# A nanobody against ferredoxin-NAD+ reductase

The target is a ferredoxin-NAD+ reductase from Pseudomonadota, or possibly one domain of it. Its binding site is a short helix and the surrounding loops. The binder is a nanobody of 119 residues, numbered sequentially rather than by an antibody scheme. All structures and changes in binding described here are computed, and none is measured.

Target sequence: MTDSDRPPLVRIEPLGASFDAPDSLTLLEAAAFAHVSLPRSCRNGTCRSCLCRIVSGSVRYTIEWPGLSREEKADGYTLPCVAVATSDLVLDVPDAALIG

Starting nanobody: QVKLEESGGGLVQAGRSLRLSCAASEHLDDDYVMGWFRQAPGKERESVAVIELAGGPTSYADSVKGRFTISRDNAKKTLYLQMNSLKPEDTAVYYCAAADFSPLGPVSWGQGTQVTVSS

Computed backbone of the complex, before any changes:
Amino acid sequence: MTDSDRPPLVRIEPLGASFDAPDSLTLLEAAAFAHVSLPRSCRNGTCRSCLCRIVSGSVRYTIEWPGLSREEKADGYTLPCVAVATSDLVLDVPDAALIG
Amino acid sequence: QVKLEESGGGLVQAGRSLRLSCAASEHLDDDYVMGWFRQAPGKERESVAVIELAGGPTSYADSVKGRFTISRDNAKKTLYLQMNSLKPEDTAVYYCAAADFSPLGPVSWGQGTQVTVSS
Repeated sequence: MTDSDRPPLVRIEPLGASFDAPDSLTLLEAAAFAHVSLPRSCRNGTCRSCLCRIVSGSVRYTIEWPGLSREEKADGYTLPCVAVATSDLVLDVPDAALIG
Repeated sequence: QVKLEESGGGLVQAGRSLRLSCAASEHLDDDYVMGWFRQAPGKERESVAVIELAGGPTSYADSVKGRFTISRDNAKKTLYLQMNSLKPEDTAVYYCAAADFSPLGPVSWGQGTQVTVSS
């Protein structure tokens, strides 16, 4: 808790943007506060509009039953709207964009 | 664009409490996420607490869990941060922020309110 380690760093491919993703923010929130737009609609993990692939790193979820199948979790898919970084991450999000 | 104004900061002894307020210039609907951030001199701004206005899920930085509570009033115009058991390392300028997710636009930031915690 009092560890001086920096928060996890998230890099978005192919866009190339990076931002800190502390455990107080979901990936969607961390991106938004860093002016990075990720795909989303429902923001509660059910509609799967934010589905993307983890290239490297790990996450935990803010809800007990995220809208991911066991196969999708095993294949490295995640839902940034309900995921929190537990390590540095690289995400494949081809539709991500910078917001002014 | 929504305007945010923080208040409630000040000088306080360690172990004491403060309550920060953030007044929004208009009603913020359920598509907003709001939060408190802080920046100590010479450090990067860090998130402290976040609340989703849709249903009110909250989250906190590990350094403040159990001590700080984020909340909002029923009109969704005022955001609060109750800060208990304050420590010298909580000294920072505290900023209120709001992000509209439908569609995502520029984040709105307040001007900040100074919190200084003395030993």

The target's helix presents Leu28, Glu29, Ala32 and Phe33, with Ser24 and Leu25 on one side and loop residues including His35, Ser37, Arg40, Arg43 and Ile99 on the other. In the starting model, the nanobody's CDR2 lies by Ser24 and Leu25, while CDR3 reaches across the helix. Each variant is compared with the parent sequence, meaning the best design so far.

## The CDR2 edge and the CDR3 tip

With A54E, affinity for the target will probably stay about the same. The binder's Ala54 only grazes target Arg43. A glutamate could in principle pair with that arginine, but the variant yields no reliable pose, so no such pairing can be claimed. The parent sequence stays.

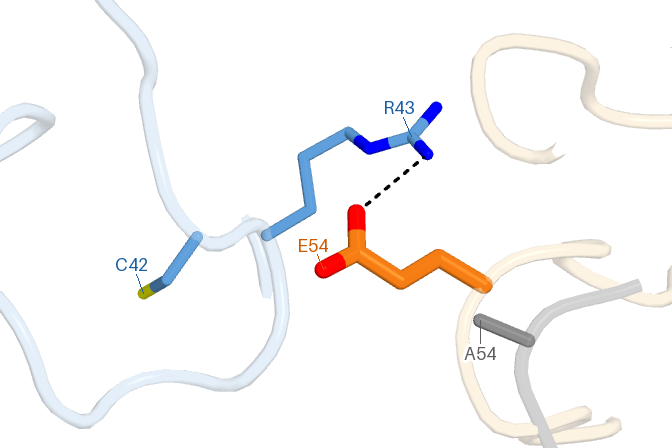
A54E beside target Cys42 and Arg43, with the old side chain in gray, the new one in orange and target residues in blue. Each close-up shows one of several predicted models, with close polar atoms joined by dashes; some don't hold up in repeat predictions, and the text doesn't count them.

There is reason to expect that P103Y strengthens binding. Pro103 in CDR3 makes only glancing contact with target Arg40, whereas tyrosine lies against Ala32, His35, Val36, Ser37 and Ile99 and hydrogen-bonds to the Val36 backbone. The binder's Leu104 gives up its contacts in that patch, so the gain plausibly comes from replacing it with a ring that offers both a broad surface and a hydroxyl. P103Y is carried forward.

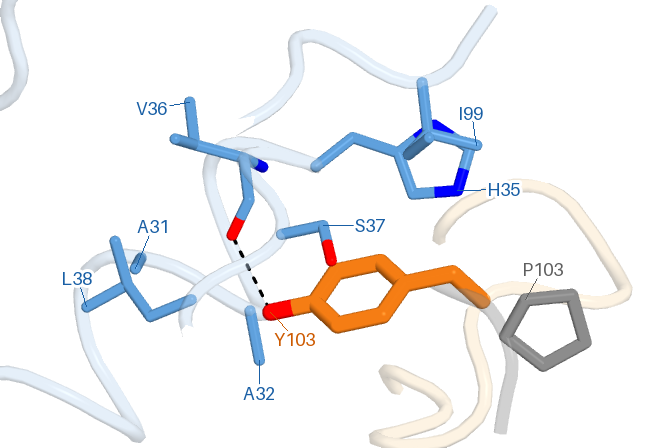
P103Y near target Ala32, His35, Val36, Ser37 and Ile99, with the old binder laid onto the new pose.

## Across the helix face

As far as binding goes, D31R + E52R + F101L + P106R is predicted to be beneficial. In CDR2, Glu52 sits close to the like-charged target Glu29; Arg52 turns that into a salt bridge and also hydrogen-bonds to the backbone of target Ser24. Arg31 still touches target Arg43 but forfeits the salt bridge that Asp31 makes there. Leu101 keeps the contact with Glu29 and its own backbone hydrogen bond to Arg40, while covering less of the target than phenylalanine. Arg106 finds no lasting partner in this model.

The pose also shifts, bringing the binder's Trp109 against target Phe33. Charge reversal at 52 is the most appealing explanation, but this variant cannot separate the four mutations. All enter the parent sequence.

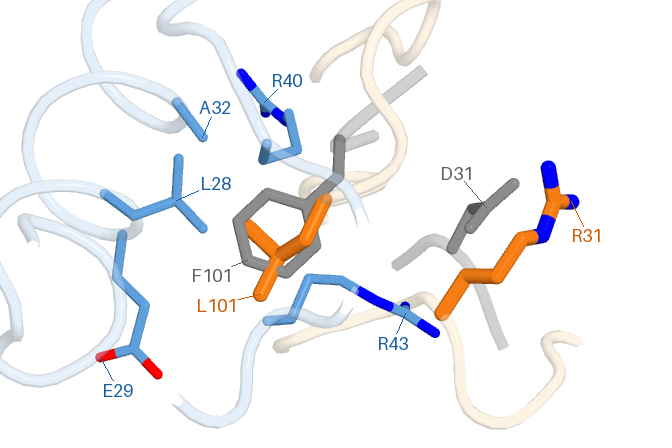
F101L and D31R with target Leu28, Glu29, Ala32, Arg40 and Arg43.

Computed against this new parent, R31Y + A98G + A99I + L101N is negative for binding. Tyr31 loses touch with target Arg43, and Gly98, like the alanine it replaces, only skims Phe33. Ile99 of the binder adds Glu29 to the Ala32 and Phe33 contacts that alanine makes. Asn101 loses both the Glu29 contact and the backbone hydrogen bond to Arg40. A polar side chain may hold this part of CDR3 less well, though any of the four could be responsible. None is kept.

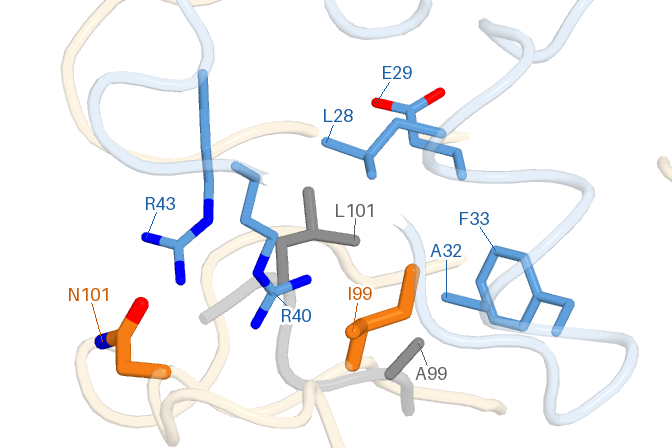
A99I and L101N with target Leu28, Glu29, Ala32, Phe33, Arg40 and Arg43.

With R52L, affinity will probably fall sharply. Leucine can form neither the salt bridge to target Glu29 nor the hydrogen bond to the Ser24 backbone, and the complex no longer settles into a credible pose. This suggests that the current arrangement depends on arginine's polar interactions, so Arg52 stays.

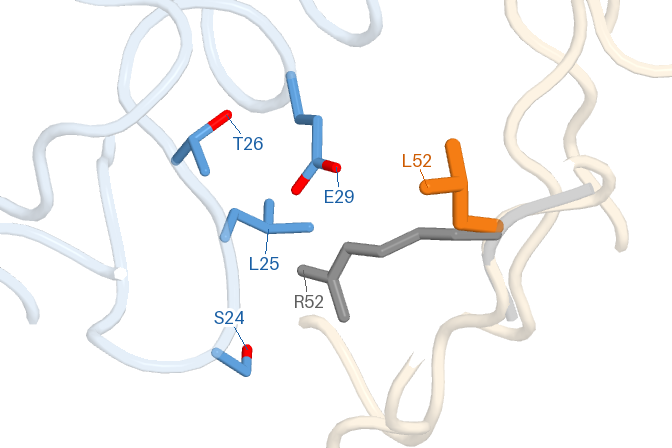
R52L near target Ser24, Leu25, Thr26 and Glu29, with the variant laid onto the earlier design's pose.

V33I can be expected to make binding stronger. Valine and isoleucine at this CDR1 position both rest against target Glu29 and Phe33, so the partners alone do not explain the gain. The extra carbon may fill the space beside the helix more snugly. The variant becomes the parent sequence, even though it brings the binder's Asp62 back near the like-charged target Asp23.

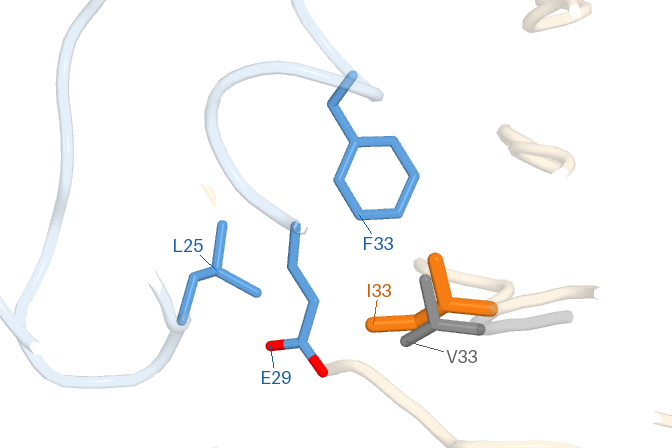
V33I with target Leu25, Glu29 and Phe33.

For binding, R52G is predicted to be highly detrimental. Glycine removes the side chain that reaches target Glu29 and Ser24, and again no dependable pose emerges. Since both leucine and glycine fare badly, the likely cause is the loss of arginine's interactions rather than crowding by its replacement. The parent is unchanged.

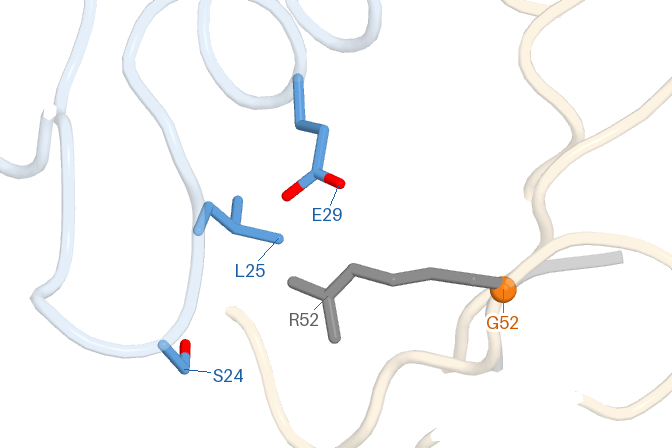
R52G near target Ser24, Leu25 and Glu29, with the variant laid onto the earlier design's pose.

## CDR3 from base to tip

Compared with the parent sequence, G105Y computes as a loss for binding. Gly105 only brushes target Ser37 and Ile99. Tyrosine contacts both, along with Ala32, Val36 and Arg40, and hydrogen-bonds to the backbones of Ala32 and Val36. However, the binder's Ala99 leaves target Ala32 and its Leu101 leaves Glu29. The ring may win its contacts by prying the rest of the loop off the helix, so Gly105 is retained.

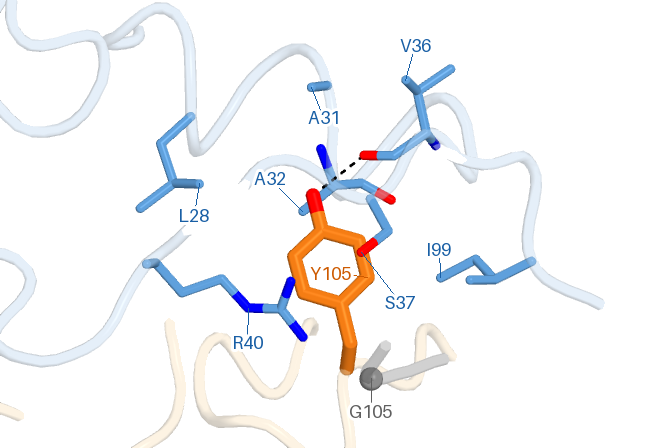
G105Y among target Ala32, Val36, Ser37, Arg40 and Ile99.

With A97L, a large drop in affinity is likely. Both alanine and leucine touch target Phe33 from the base of CDR3, but with leucine the binder's Trp109 loses its contact with that ring. There appears to be too little room for a larger side chain, even a hydrophobic one. Ala97 stays.

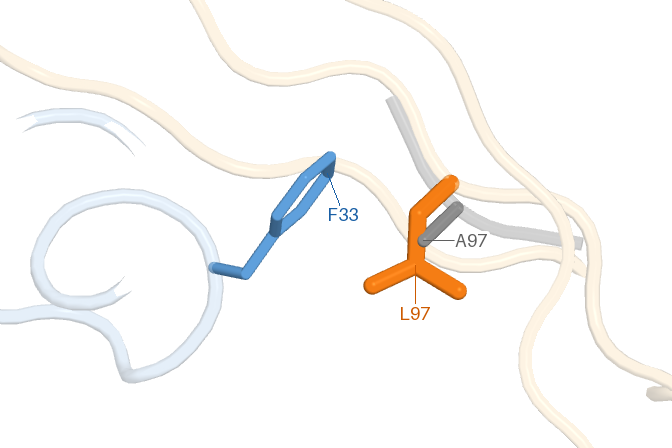
A97L beside target Phe33.

There is reason to expect that A97D + A99E + L101Y + S102Y makes binding much weaker. In the parent, the two alanines lie against target Phe33, Leu101 meets Glu29, and Ser102 lightly touches Ser37 and Arg40. The variant has no trustworthy pose to compare. Placing carboxylates against a hydrophobic ring and near Glu29 is probably costly, but the two tyrosines may contribute as well. The set is discarded.

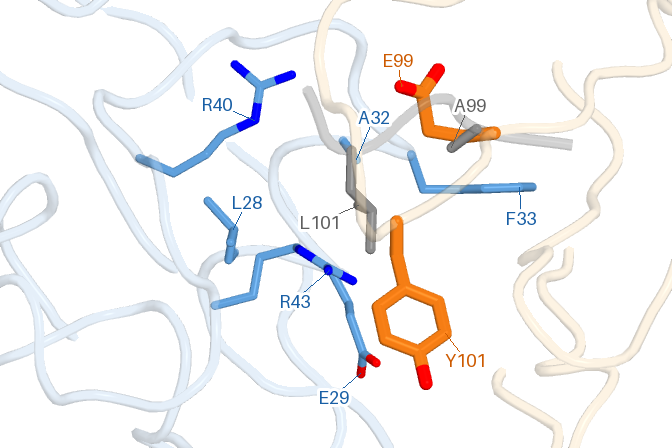
L101Y and A99E with target Leu28, Glu29, Ala32, Phe33, Arg40 and Arg43.

As for L101K, the predicted effect on binding is strongly detrimental. Leu101 lies against target Glu29, with its backbone bonded to Arg40, and with lysine the pose becomes uncertain. Although Glu29 might seem to invite a positive charge, Arg40 and Arg43 are also close. Both sets that put a more polar residue here fare poorly too, which is consistent with a preference for a nonpolar side chain. Leucine remains.

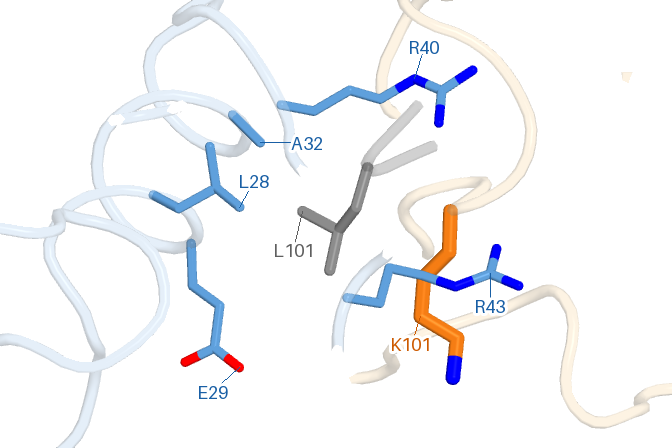
L101K with target Leu28, Glu29, Ala32, Arg40 and Arg43.

## The CDR2 periphery and the contacts around the helix

Computed against the parent sequence, P57V is positive for binding. Neither proline nor valine at this CDR2 position makes a persistent contact with the target, so direct contacts do not explain the result. An indirect effect on loop shape is possible. P57V is carried forward.

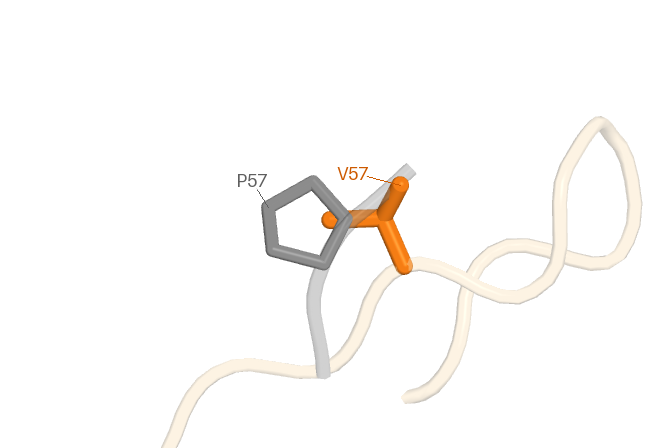
P57V, with no target residue close enough to be drawn.

With S102R, affinity will probably decrease. In the current parent, the backbone of Ser102 hydrogen-bonds to target Arg40, and the neighboring Tyr103 now sits against Leu38 and Pro39, bonding to the Asp95 backbone. Arg102 merely grazes Arg40 and Arg43, and those Tyr103 interactions disappear. A long cation beside the target's arginines may push the loop tip out of place. Serine is kept.

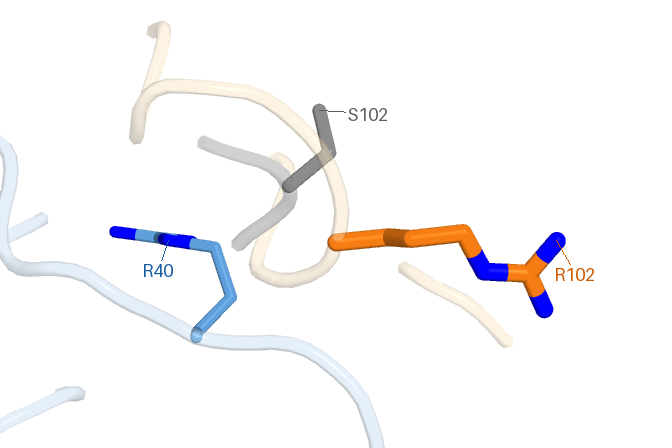
S102R beside target Arg40.

Y103R is expected to weaken binding greatly. Arg103 makes a backbone hydrogen bond to target Arg40 but loses tyrosine's contacts with Leu38, Pro39 and Asp95. The binder's Leu104 also lets go of target Ser37 and Ile99, and its Arg106 loses the contact it has by now formed with Ile99. With proline and arginine both less favorable, the tyrosine ring appears to seat the whole CDR3 tip, and it stays.

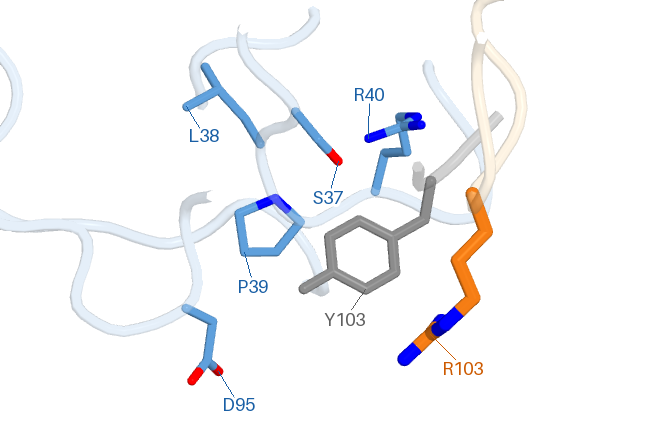
Y103R with target Ser37, Leu38, Pro39, Arg40 and Asp95.

In terms of binding, the reversion I33V is predicted to be detrimental. Valine still touches target Glu29 and Phe33, but farther away Tyr103 loses Leu38 and Asp95, and Leu104 loses its hydrogen bond to Ser37. Isoleucine is thus favored in two backgrounds, perhaps because a close fit at the helix helps to position CDR3. Ile33 is retained.

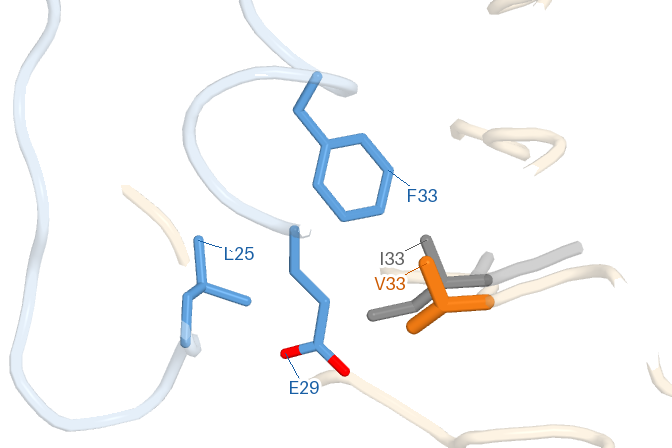
I33V with target Leu25, Glu29 and Phe33.

Relative to the parent sequence, V107A computes as negative for binding. Val107 rests against target Phe33 and His35; alanine keeps the former but trades side-chain contact with His35 for a backbone hydrogen bond. The binder's Ser47 and Leu101 gain contacts, while Val50 leaves Phe33 and Tyr103 loses Pro39 and Asp95. The smaller side chain may let the nanobody rock into a poorer fit, and valine stays.

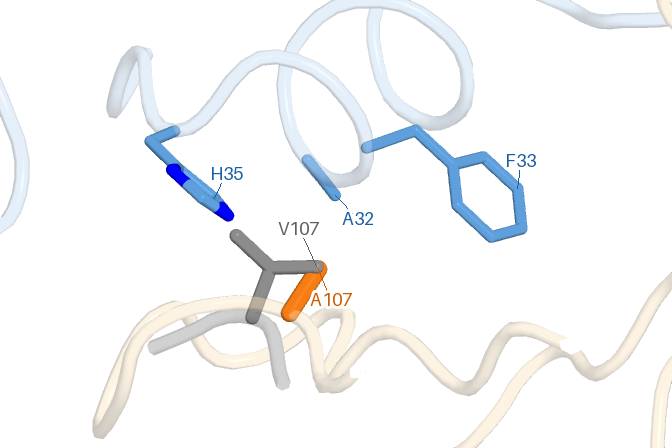
V107A with target Ala32, Phe33 and His35.

## The whole interface

The best design carries D31R + V33I + E52R + P57V + F101L + P103Y + P106R. It is predicted to bind far better than the starting nanobody, with moderate confidence in the modelled interface.

Final nanobody: QVKLEESGGGLVQAGRSLRLSCAASEHLDDRYIMGWFRQAPGKERESVAVIRLAGGVTSYADSVKGRFTISRDNAKKTLYLQMNSLKPEDTAVYYCAAADLSYLGRVSWGQGTQVTVSS

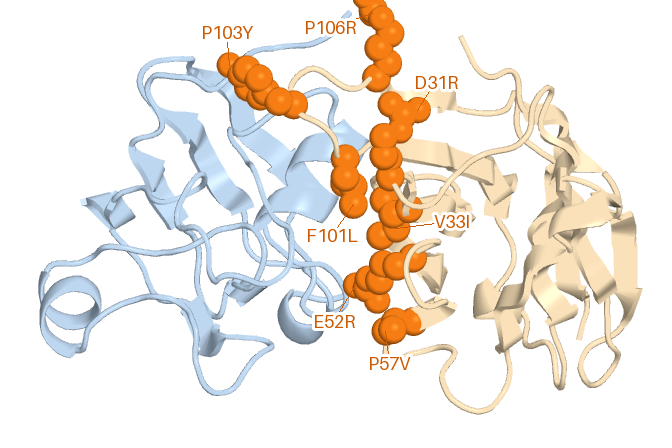
The final complex, with the target in pale blue, the binder in pale orange and side chains that differ from the start as orange spheres.

The predictions favor a close-fitting hydrophobic cradle for target Phe33, formed by the binder's Ile33, Phe37, Val50, Ala97, Ala99, Val107 and Trp109. Size matters in both directions: isoleucine is preferred to valine at 33 and valine to alanine at 107, but alanine to leucine at 97.

On one side of this cradle, the models favor arginine at binder position 52, pairing with target Glu29 and the Ser24 backbone. On the other, they favor a nonpolar residue at 101, serine at 102, tyrosine at 103 and glycine at 105, which together lay CDR3 along the target's loop from Ser37 to Arg40. Valine at 57 helps for unclear reasons, and the arginines at 31 and 106 are not tested alone.

The predictions argue against removing Arg52, adding bulk at 97 or 105, placing positive charge at 101 to 103 near the target's arginines and, less certainly, putting acids against Phe33.